User: What is the target?

Expert: It is a bacterial carrier domain-containing protein, possibly just one domain of it. All structures and binding changes here are a computational model's predictions, not observations.

User: Here are the starting sequences.

Target: MTTEQAHSPRAISVDEALAWVAEMFEEPRENVQAATPRDEIPAWDSLGQLVLMAQLDERFGIRLTEAELPGLKSVQDILDVLQRHDRLTDGSLRTSA

Nanobody binder: QVQLQESGGGLVQAGGSLRLSCAASGRISGILAMGWFRQAPGKEREFVATVFPRSGQLVYADFVKGRFTLSRDNAKNMVYLQMNSLKPEDTAVYYCGALGLGSSSIRRSAGFYWGQGTQVTVSS

Backbone model:
């Protein structure tokens, strides 16, 4: 079977994205799920937000607009950004998490 | 490693203006974000404004929106913070800060570089 690379060379799975979020914010992987709100991630303060933006730009080539910044209130919002930019290999799957 | 040098602080009357400058040198190709933070006595260092060099995107904290303008000179690896309509609550030490590529493995404990800071004092 001929399989191209996952949709984008920068694309990752949802599970890989959750692991990346956990590592970035220094949280145990099990504490980070799609529904996890920003308020439950202590490292996601103003400096952590800057790290997130820098990694979105550097790793994924994603530039958040000023309108999108206030909308980052949960891990799901990070996943939605990745999905909008075709950076999730399995992002079309809808899960109730 | 990255070295950051601030200048432009001082004493200014409420309603006045200052322009801060930050020069970056060293391994500057690895800078992912560069900008300004501030720290008032007894408070944690807080974000003011930053640029992401790859995209050119500028981001401002809500409390300074409309009063401060970040700009840069890529040829000289400089960022500037034009601060207008200054208020006494803007009094703080202003730090130039940079986030480097080496921070990707342990982001909060590595890869942030800080200048020595420049004092901004706004009198009423």
């Amino acid at each position: 079977m001929t399989t191209e690379q996952a949709h984008s060379p920068r694309a990752i799975s949802v599970d890989e994205a959750l692991a990346w979020v956990a590592e970035m914010f220094e949280e145990p992987r099990e504490n980070v799920q799609a529904a996890t709100p920003r308020d439950e991630i202590p490292a996601w303060d103003s400096l952590g937000q800057l790290v997130l933006m820098a990694q979105l730009d550097e790793r994924f080539g994603i530039r958040l607009t000023e309108a999108e910044l206030p909308g980052l209130k949960s891990v799901q919002d990070i996943l939605d950004v990745l999905q909008r930019h075709d950076r999730l290999t399995d992002g079309s799957l809808r899960t109730s998490a | 490693q990255v070295q950051l040098q601030e200048s432009g602080g001082g004493l200014v009357q409420a309603g006045g203006s200052l322009r801060l400058s930050c020069a970056a040198s060293g391994r500057i190709s690895g800078i992912l974000a560069m900008g300004w933070f501030r720290q008032a006595p007894g408070k944690e260092r807080e974000f003011v404004a930053t640029v992401f060099p790859r995209s050119g995107q500028l981001v401002y904290a809500d409390f300074v929106k409309g009063r401060f303008t970040l700009s840069r000179d890529n040829a000289k690896n400089m960022v500037y913070l034009q601060m207008n309509s200054l208020k006494p609550e803007d009094t703080a030490v202003y730090y130039c800060g940079a986030l480097g590529l080496g921070s990707s493995s342990i982001r909060r404990s590595a890869g942030f570089y800080w200048g020595q800071g420049t004092q901004v004092t706004v009198s009423s």

Where is the site?

Expert: Numbering sequentially along each chain, it centers on the target's helical L47, L50, V51, M53 and A54, a hydrophobic patch bordered by charged residues such as D45, D57, E58 and R63. Each step is compared with the parent sequence, the best design so far.

User: The binder's F52, in CDR2, rests on target L50, M53 and A54. How does the F52A variant compare?

Expert: It is predicted to bind more weakly. No reliable pose emerges, but removing the ring probably leaves that patch uncovered.

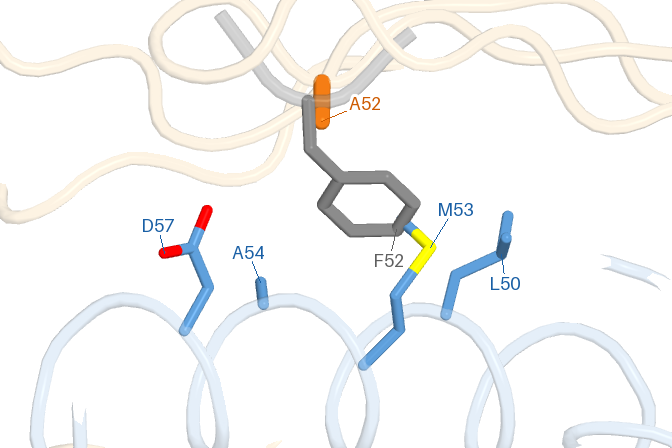
F52A near target L50, M53, A54 and D57, with the old side chain gray, the new one orange and target residues blue. Each close-up shows one of several predicted models, with close polar atoms joined by dashes; the discussion ignores those that don't recur across predictions.

User: After F52E, at that same contact, is binding more or less avid?

Expert: Much less avid, the model suggests. The pose is again uncertain; burying a charge against hydrophobic residues is likely costly.

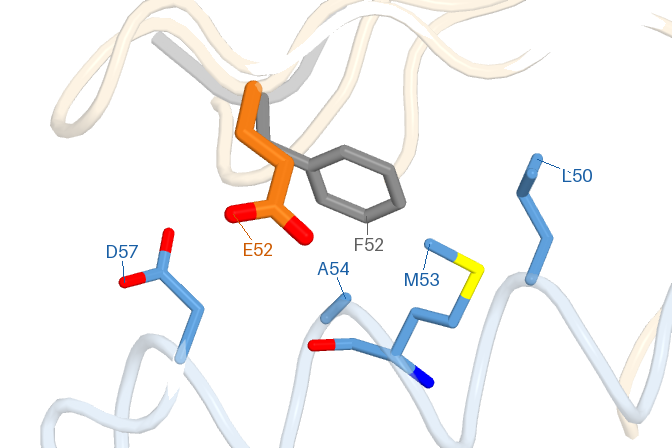
F52E laid onto the earlier pose, near target L50, M53, A54 and D57.

User: The binder's S109, in CDR3, grazes target E26. What would you anticipate from S109T?

Expert: Essentially no predicted change. Threonine makes no lasting target contact, and there was apparently little to lose.

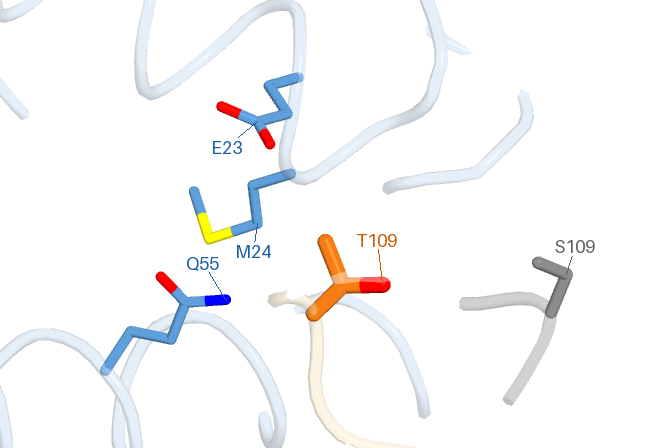
S109T, with the old binder laid onto the new pose, near target E23, M24 and Q55.

User: The binder's A33, in CDR1, has no stable contact. Does A33V raise, lower or preserve binding?

Expert: It raises predicted binding greatly and joins the parent sequence. Valine only brushes target L50 and A54, while binder F47 and Y60 gain backbone hydrogen bonds to target S46 and E66. The extra bulk may reseat the binder; its own contacts hardly explain so large a gain.

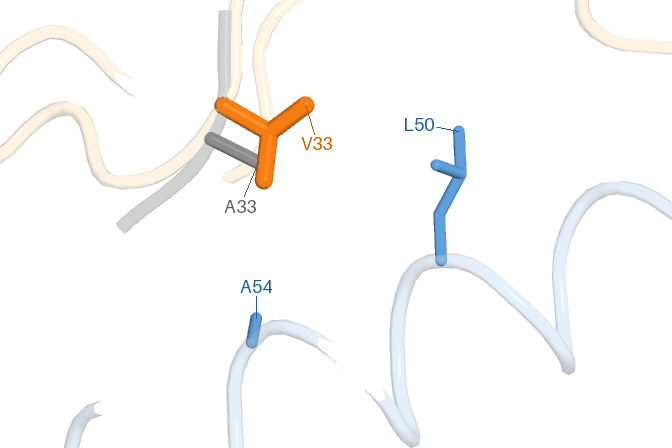
A33V beside target L50 and A54.

User: The binder's R108, in CDR3, forms a salt bridge with target D45, bonds to M24's backbone and lies against A43 and L47. Does R108Q cost anything?

Expert: Yes, computed binding drops. Glutamine merely skims target E26, and neighboring binder residues lose hydrogen bonds to target E26 and Q55. Arginine's charge and reach probably anchor the loop.

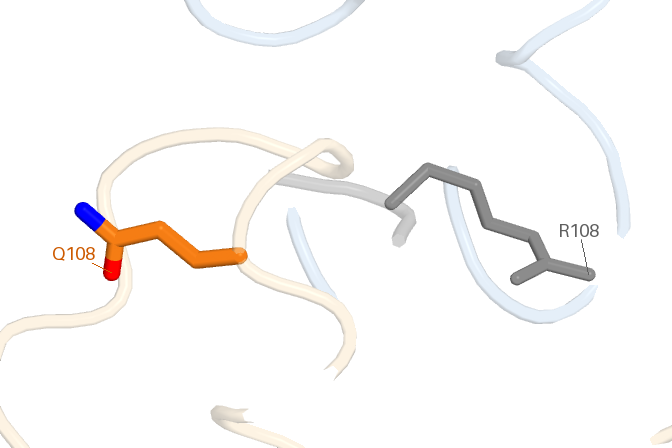
R108Q, with the old binder laid onto the new pose and no target residue close enough to draw.

User: The binder's V59, in CDR2, touches target M53. Describe how V59K binds.

Expert: More weakly than the parent sequence, by prediction. Lysine keeps that contact, reaches target L69 and pairs with E66, but the backbone bonds from binder F47 and Y60 disappear. The new salt bridge seems not to repay the disturbance.

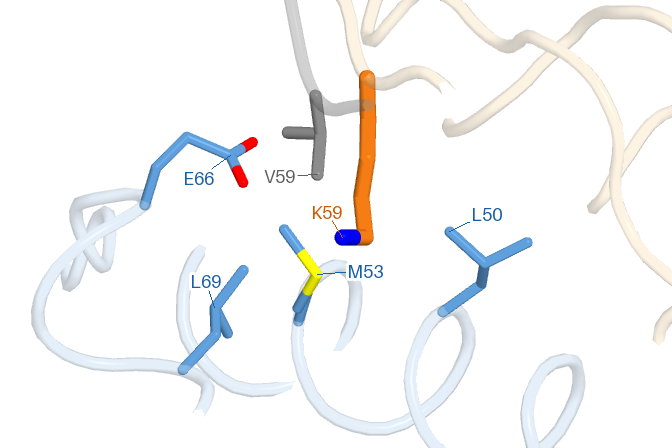
V59K among target L50, M53, E66 and L69.

User: The binder's L32, in CDR1, sits against target A54. Is binding more or less avid after L32F?

Expert: Less avid in the model. The ring adds contact with target E58, but binder I106 loses a hydrogen bond to target Q55 and binder R107 its salt bridge to target E26. The bulk may displace CDR3.

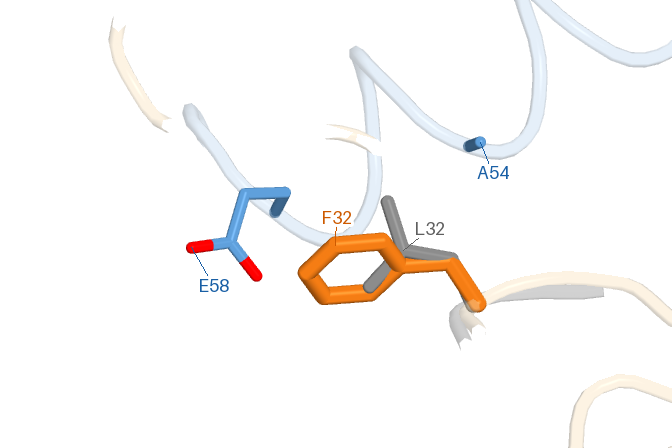
L32F beside target A54 and E58.

User: The binder's S109 now hydrogen-bonds to target E26 through backbone and side chain. What do you expect from S109N?

Expert: About the same predicted binding. Asparagine, also small and polar, keeps both bonds, which probably explains the tolerance.

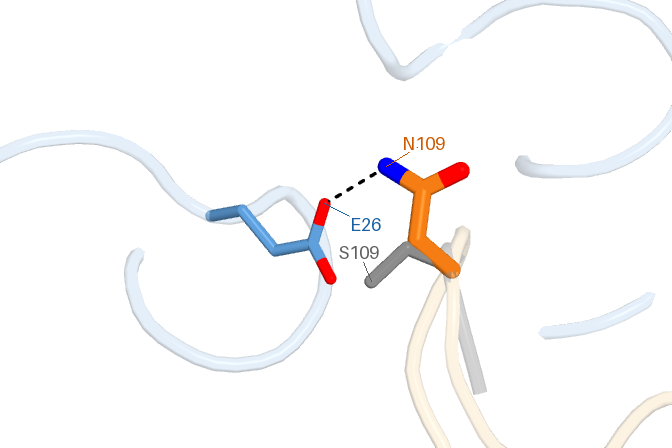
S109N beside target E26.

User: The binder's S55, in CDR2, lies against target R63. Does S55D raise, lower or preserve binding?

Expert: It preserves modelled binding. Aspartate forms a salt bridge with target R63, but contacts with target M53, E66 and E26 are lost elsewhere, perhaps cancelling the benefit.

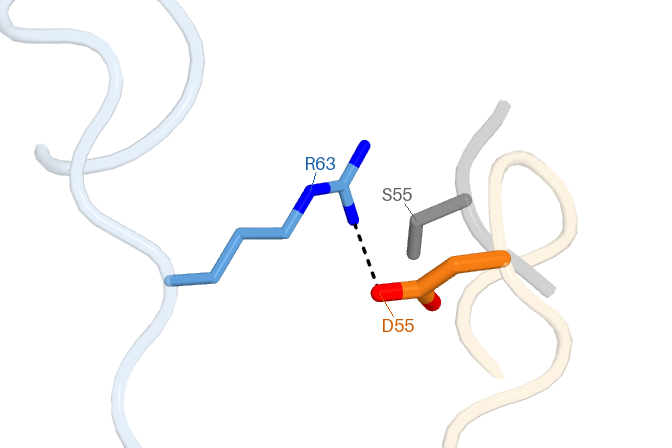
S55D beside target R63.

User: Is there a cost to S109Q, which replaces the binder serine bonded to target E26?

Expert: Yes, predicted binding falls. Glutamine turns to target D45 and L47, abandoning E26, and binder R107 loses that partner too. It may be too long to hold the arrangement that serine and asparagine share.

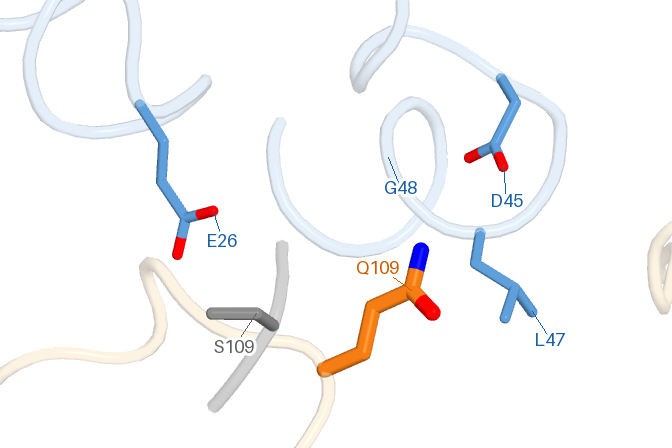
S109Q near target E26, D45, L47 and G48.

User: The binder's L101, in CDR3, just reaches target E58. How does L101W compare?

Expert: It is expected to bind much as the parent sequence does. Tryptophan leans more fully on target E58, but covering a charged edge residue probably offers little.

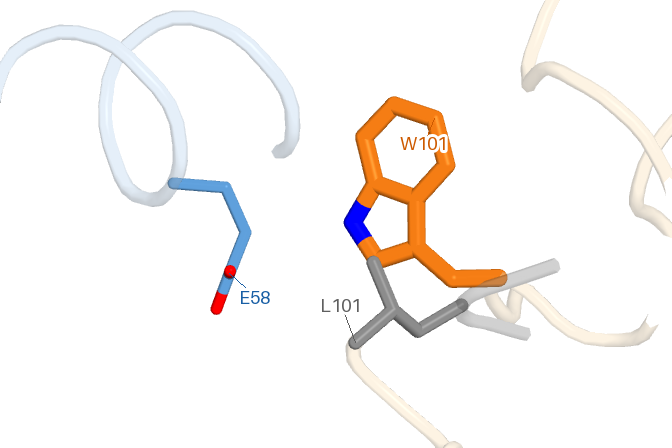
L101W beside target E58.

User: The binder's F52 currently covers target M53 and A54. Does F52L make binding more or less avid?

Expert: Less avid, the prediction says. Leucine keeps target M53 but trades A54 for D57, and binder F47 loses target S46 and L50. Hydrophobicity alone seems insufficient without the ring's shape.

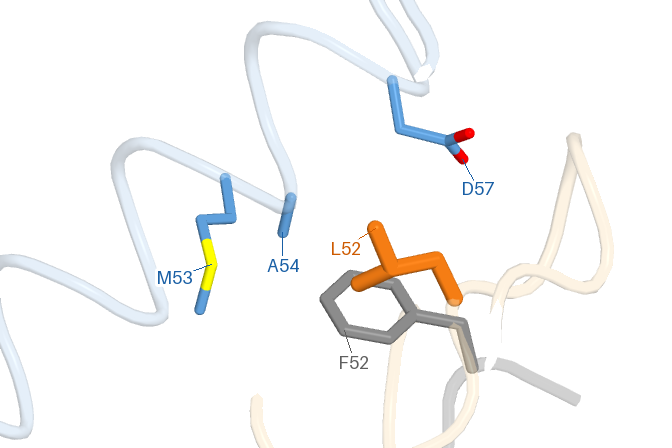
F52L near target M53, A54 and D57.

User: The binder's F112, in CDR3, meets target L47 and V51. What would you anticipate from F112W?

Expert: A predicted improvement, which is carried forward. Tryptophan keeps both contacts and adds target L50, which binder F52 also regains. The broader ring likely covers the hydrophobic patch more completely.

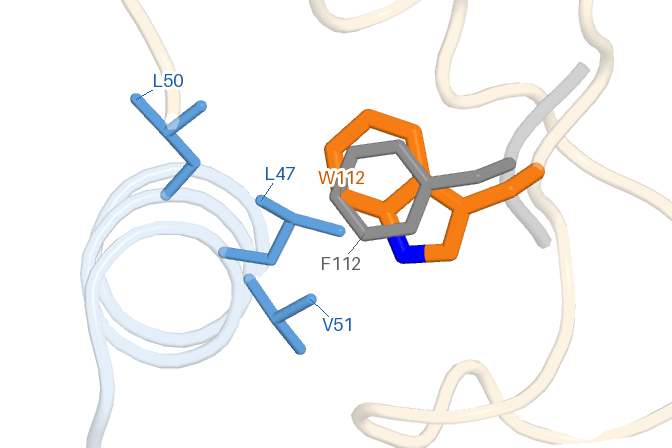
F112W against target L47, L50 and V51.

User: The binder's G30, in CDR1, has no persistent target contact. Does G30S raise, lower or preserve binding?

Expert: It preserves computed binding. Serine stays clear of the target too, so presumably changes little.

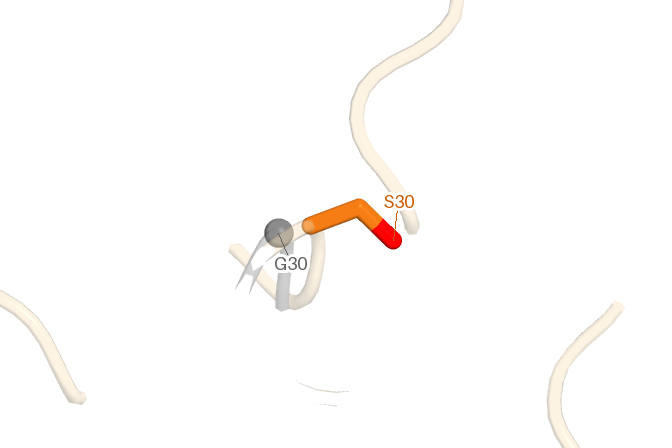
G30S, with no target residue close enough to draw.

User: Does S55Y, replacing the binder serine against target R63, cost any binding?

Expert: No, it gains predicted binding and enters the parent sequence. Tyrosine spans target D57 and R63, and binder V59 recovers contact with target M53, though hydrogen bonds to target L64 and E23 go. A broad ring along these side chains may offer more than aspartate's charge does.

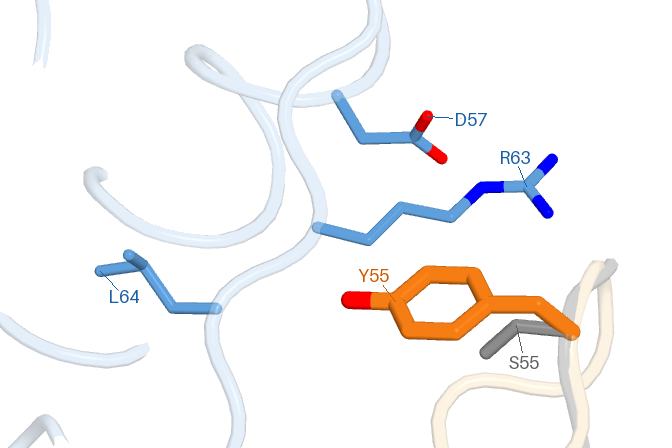
S55Y near target D57, R63 and L64.

User: In this parent sequence, binder F52 touches target L50, M53 and A54. Describe how F52L binds here.

Expert: Far more weakly, by prediction. Leucine misses target A54, and the binder's framework residues F37 and F47 both lose target L50. The ring probably helps seat its neighbors as well as itself.

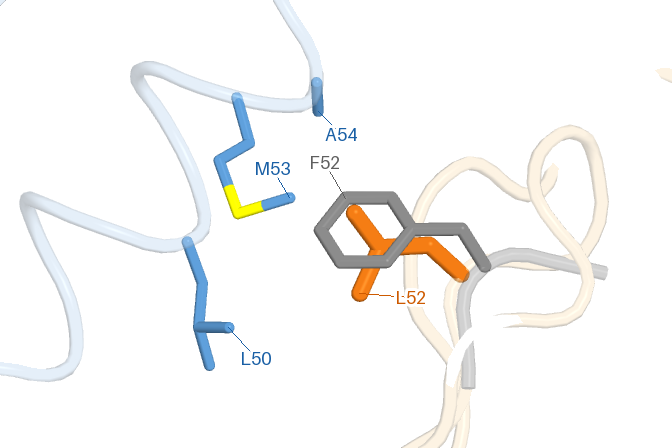
F52L beside target L50, M53 and A54.

User: The binder's L58, in CDR2, has only glancing contact with target E66. Is L58P more or less avid?

Expert: Much less avid in the model. Proline keeps that faint contact, but binder V59 loses target M53 and binder Y60 its bond to target E66. Proline lacks a backbone NH and restricts the chain's geometry, so it may distort this strand.

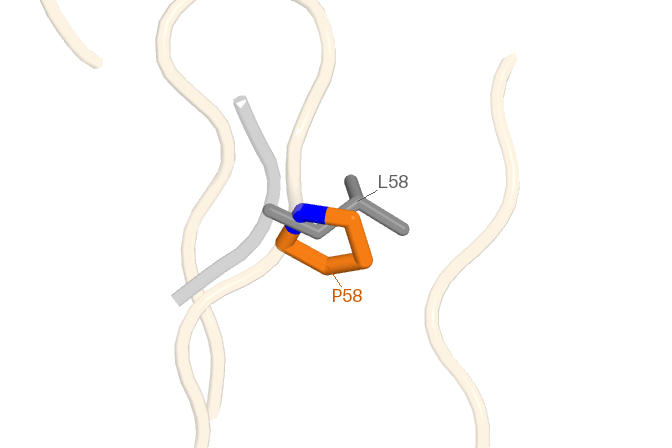
L58P, with no target residue close enough to draw.

User: The binder's I106, in CDR3, nestles against target E23, M24 and Q55. What do you expect from I106V?

Expert: Essentially no predicted change. Valine loses target M24 but keeps the other two, suggesting that the extra carbon matters little.

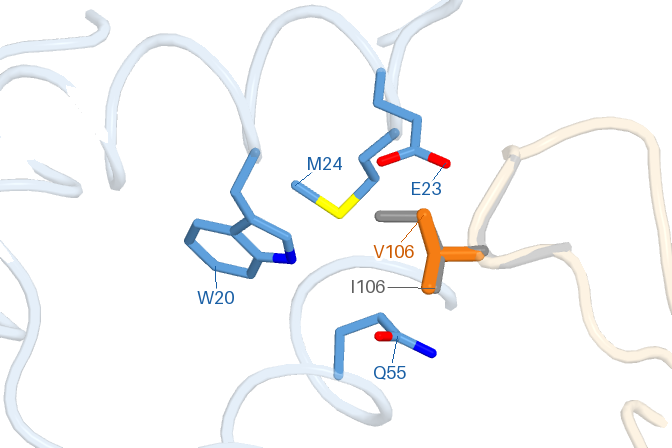
I106V near target W20, E23, M24 and Q55.

User: The binder's R108 now pairs with target D45, makes backbone bonds to M24 and E26, and lies along A43, L47 and G48. Does R108W raise, lower or preserve binding?

Expert: It lowers predicted binding sharply. Tryptophan keeps the packing and adds target V51, but loses the salt bridge and both backbone bonds. As with glutamine, losing that polar anchoring is the likely cause.

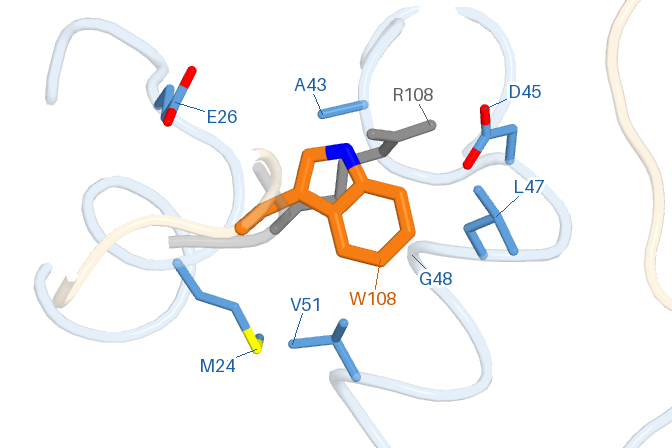
R108W among target M24, E26, A43, D45, L47, G48 and V51.

User: Which design is best overall?

Expert: The one carrying A33V, F112W and S55Y. It has a confidently modelled interface and is predicted to bind far better than the start.

Final binder: QVQLQESGGGLVQAGGSLRLSCAASGRISGILVMGWFRQAPGKEREFVATVFPRYGQLVYADFVKGRFTLSRDNAKNMVYLQMNSLKPEDTAVYYCGALGLGSSSIRRSAGWYWGQGTQVTVSS

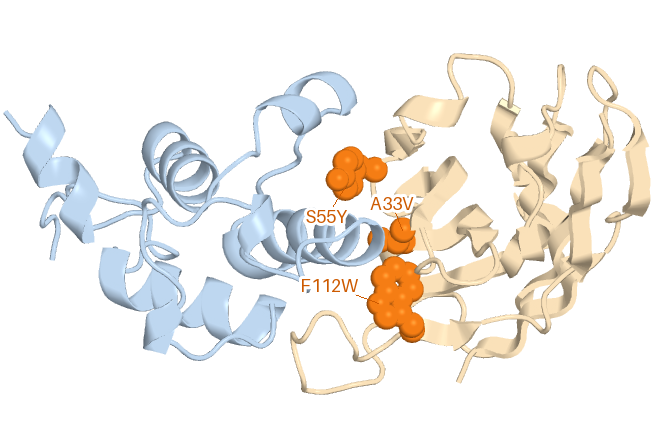
The final complex, with the target pale blue, the binder pale orange and the changed side chains as orange spheres.

User: What does this target want from a binder?

Expert: The predictions favor aromatic coverage of its hydrophobic patch: binder F52 on target L50, M53 and A54, and binder W112 on target L47, L50 and V51, supported by valine at binder position 33. At the rim, they favor binder Y55 across target D57 and R63, binder R108 paired with target D45, and a small polar residue at binder position 109 for target E26.

The substitutions tried at binder positions 30, 101 and 106 make little predicted difference. The predictions argue against shrinking or charging binder F52, replacing R108, or introducing phenylalanine at 32, proline at 58, lysine at 59 or glutamine at 109. An added contact or salt bridge is not enough in itself, especially when neighboring residues lose theirs.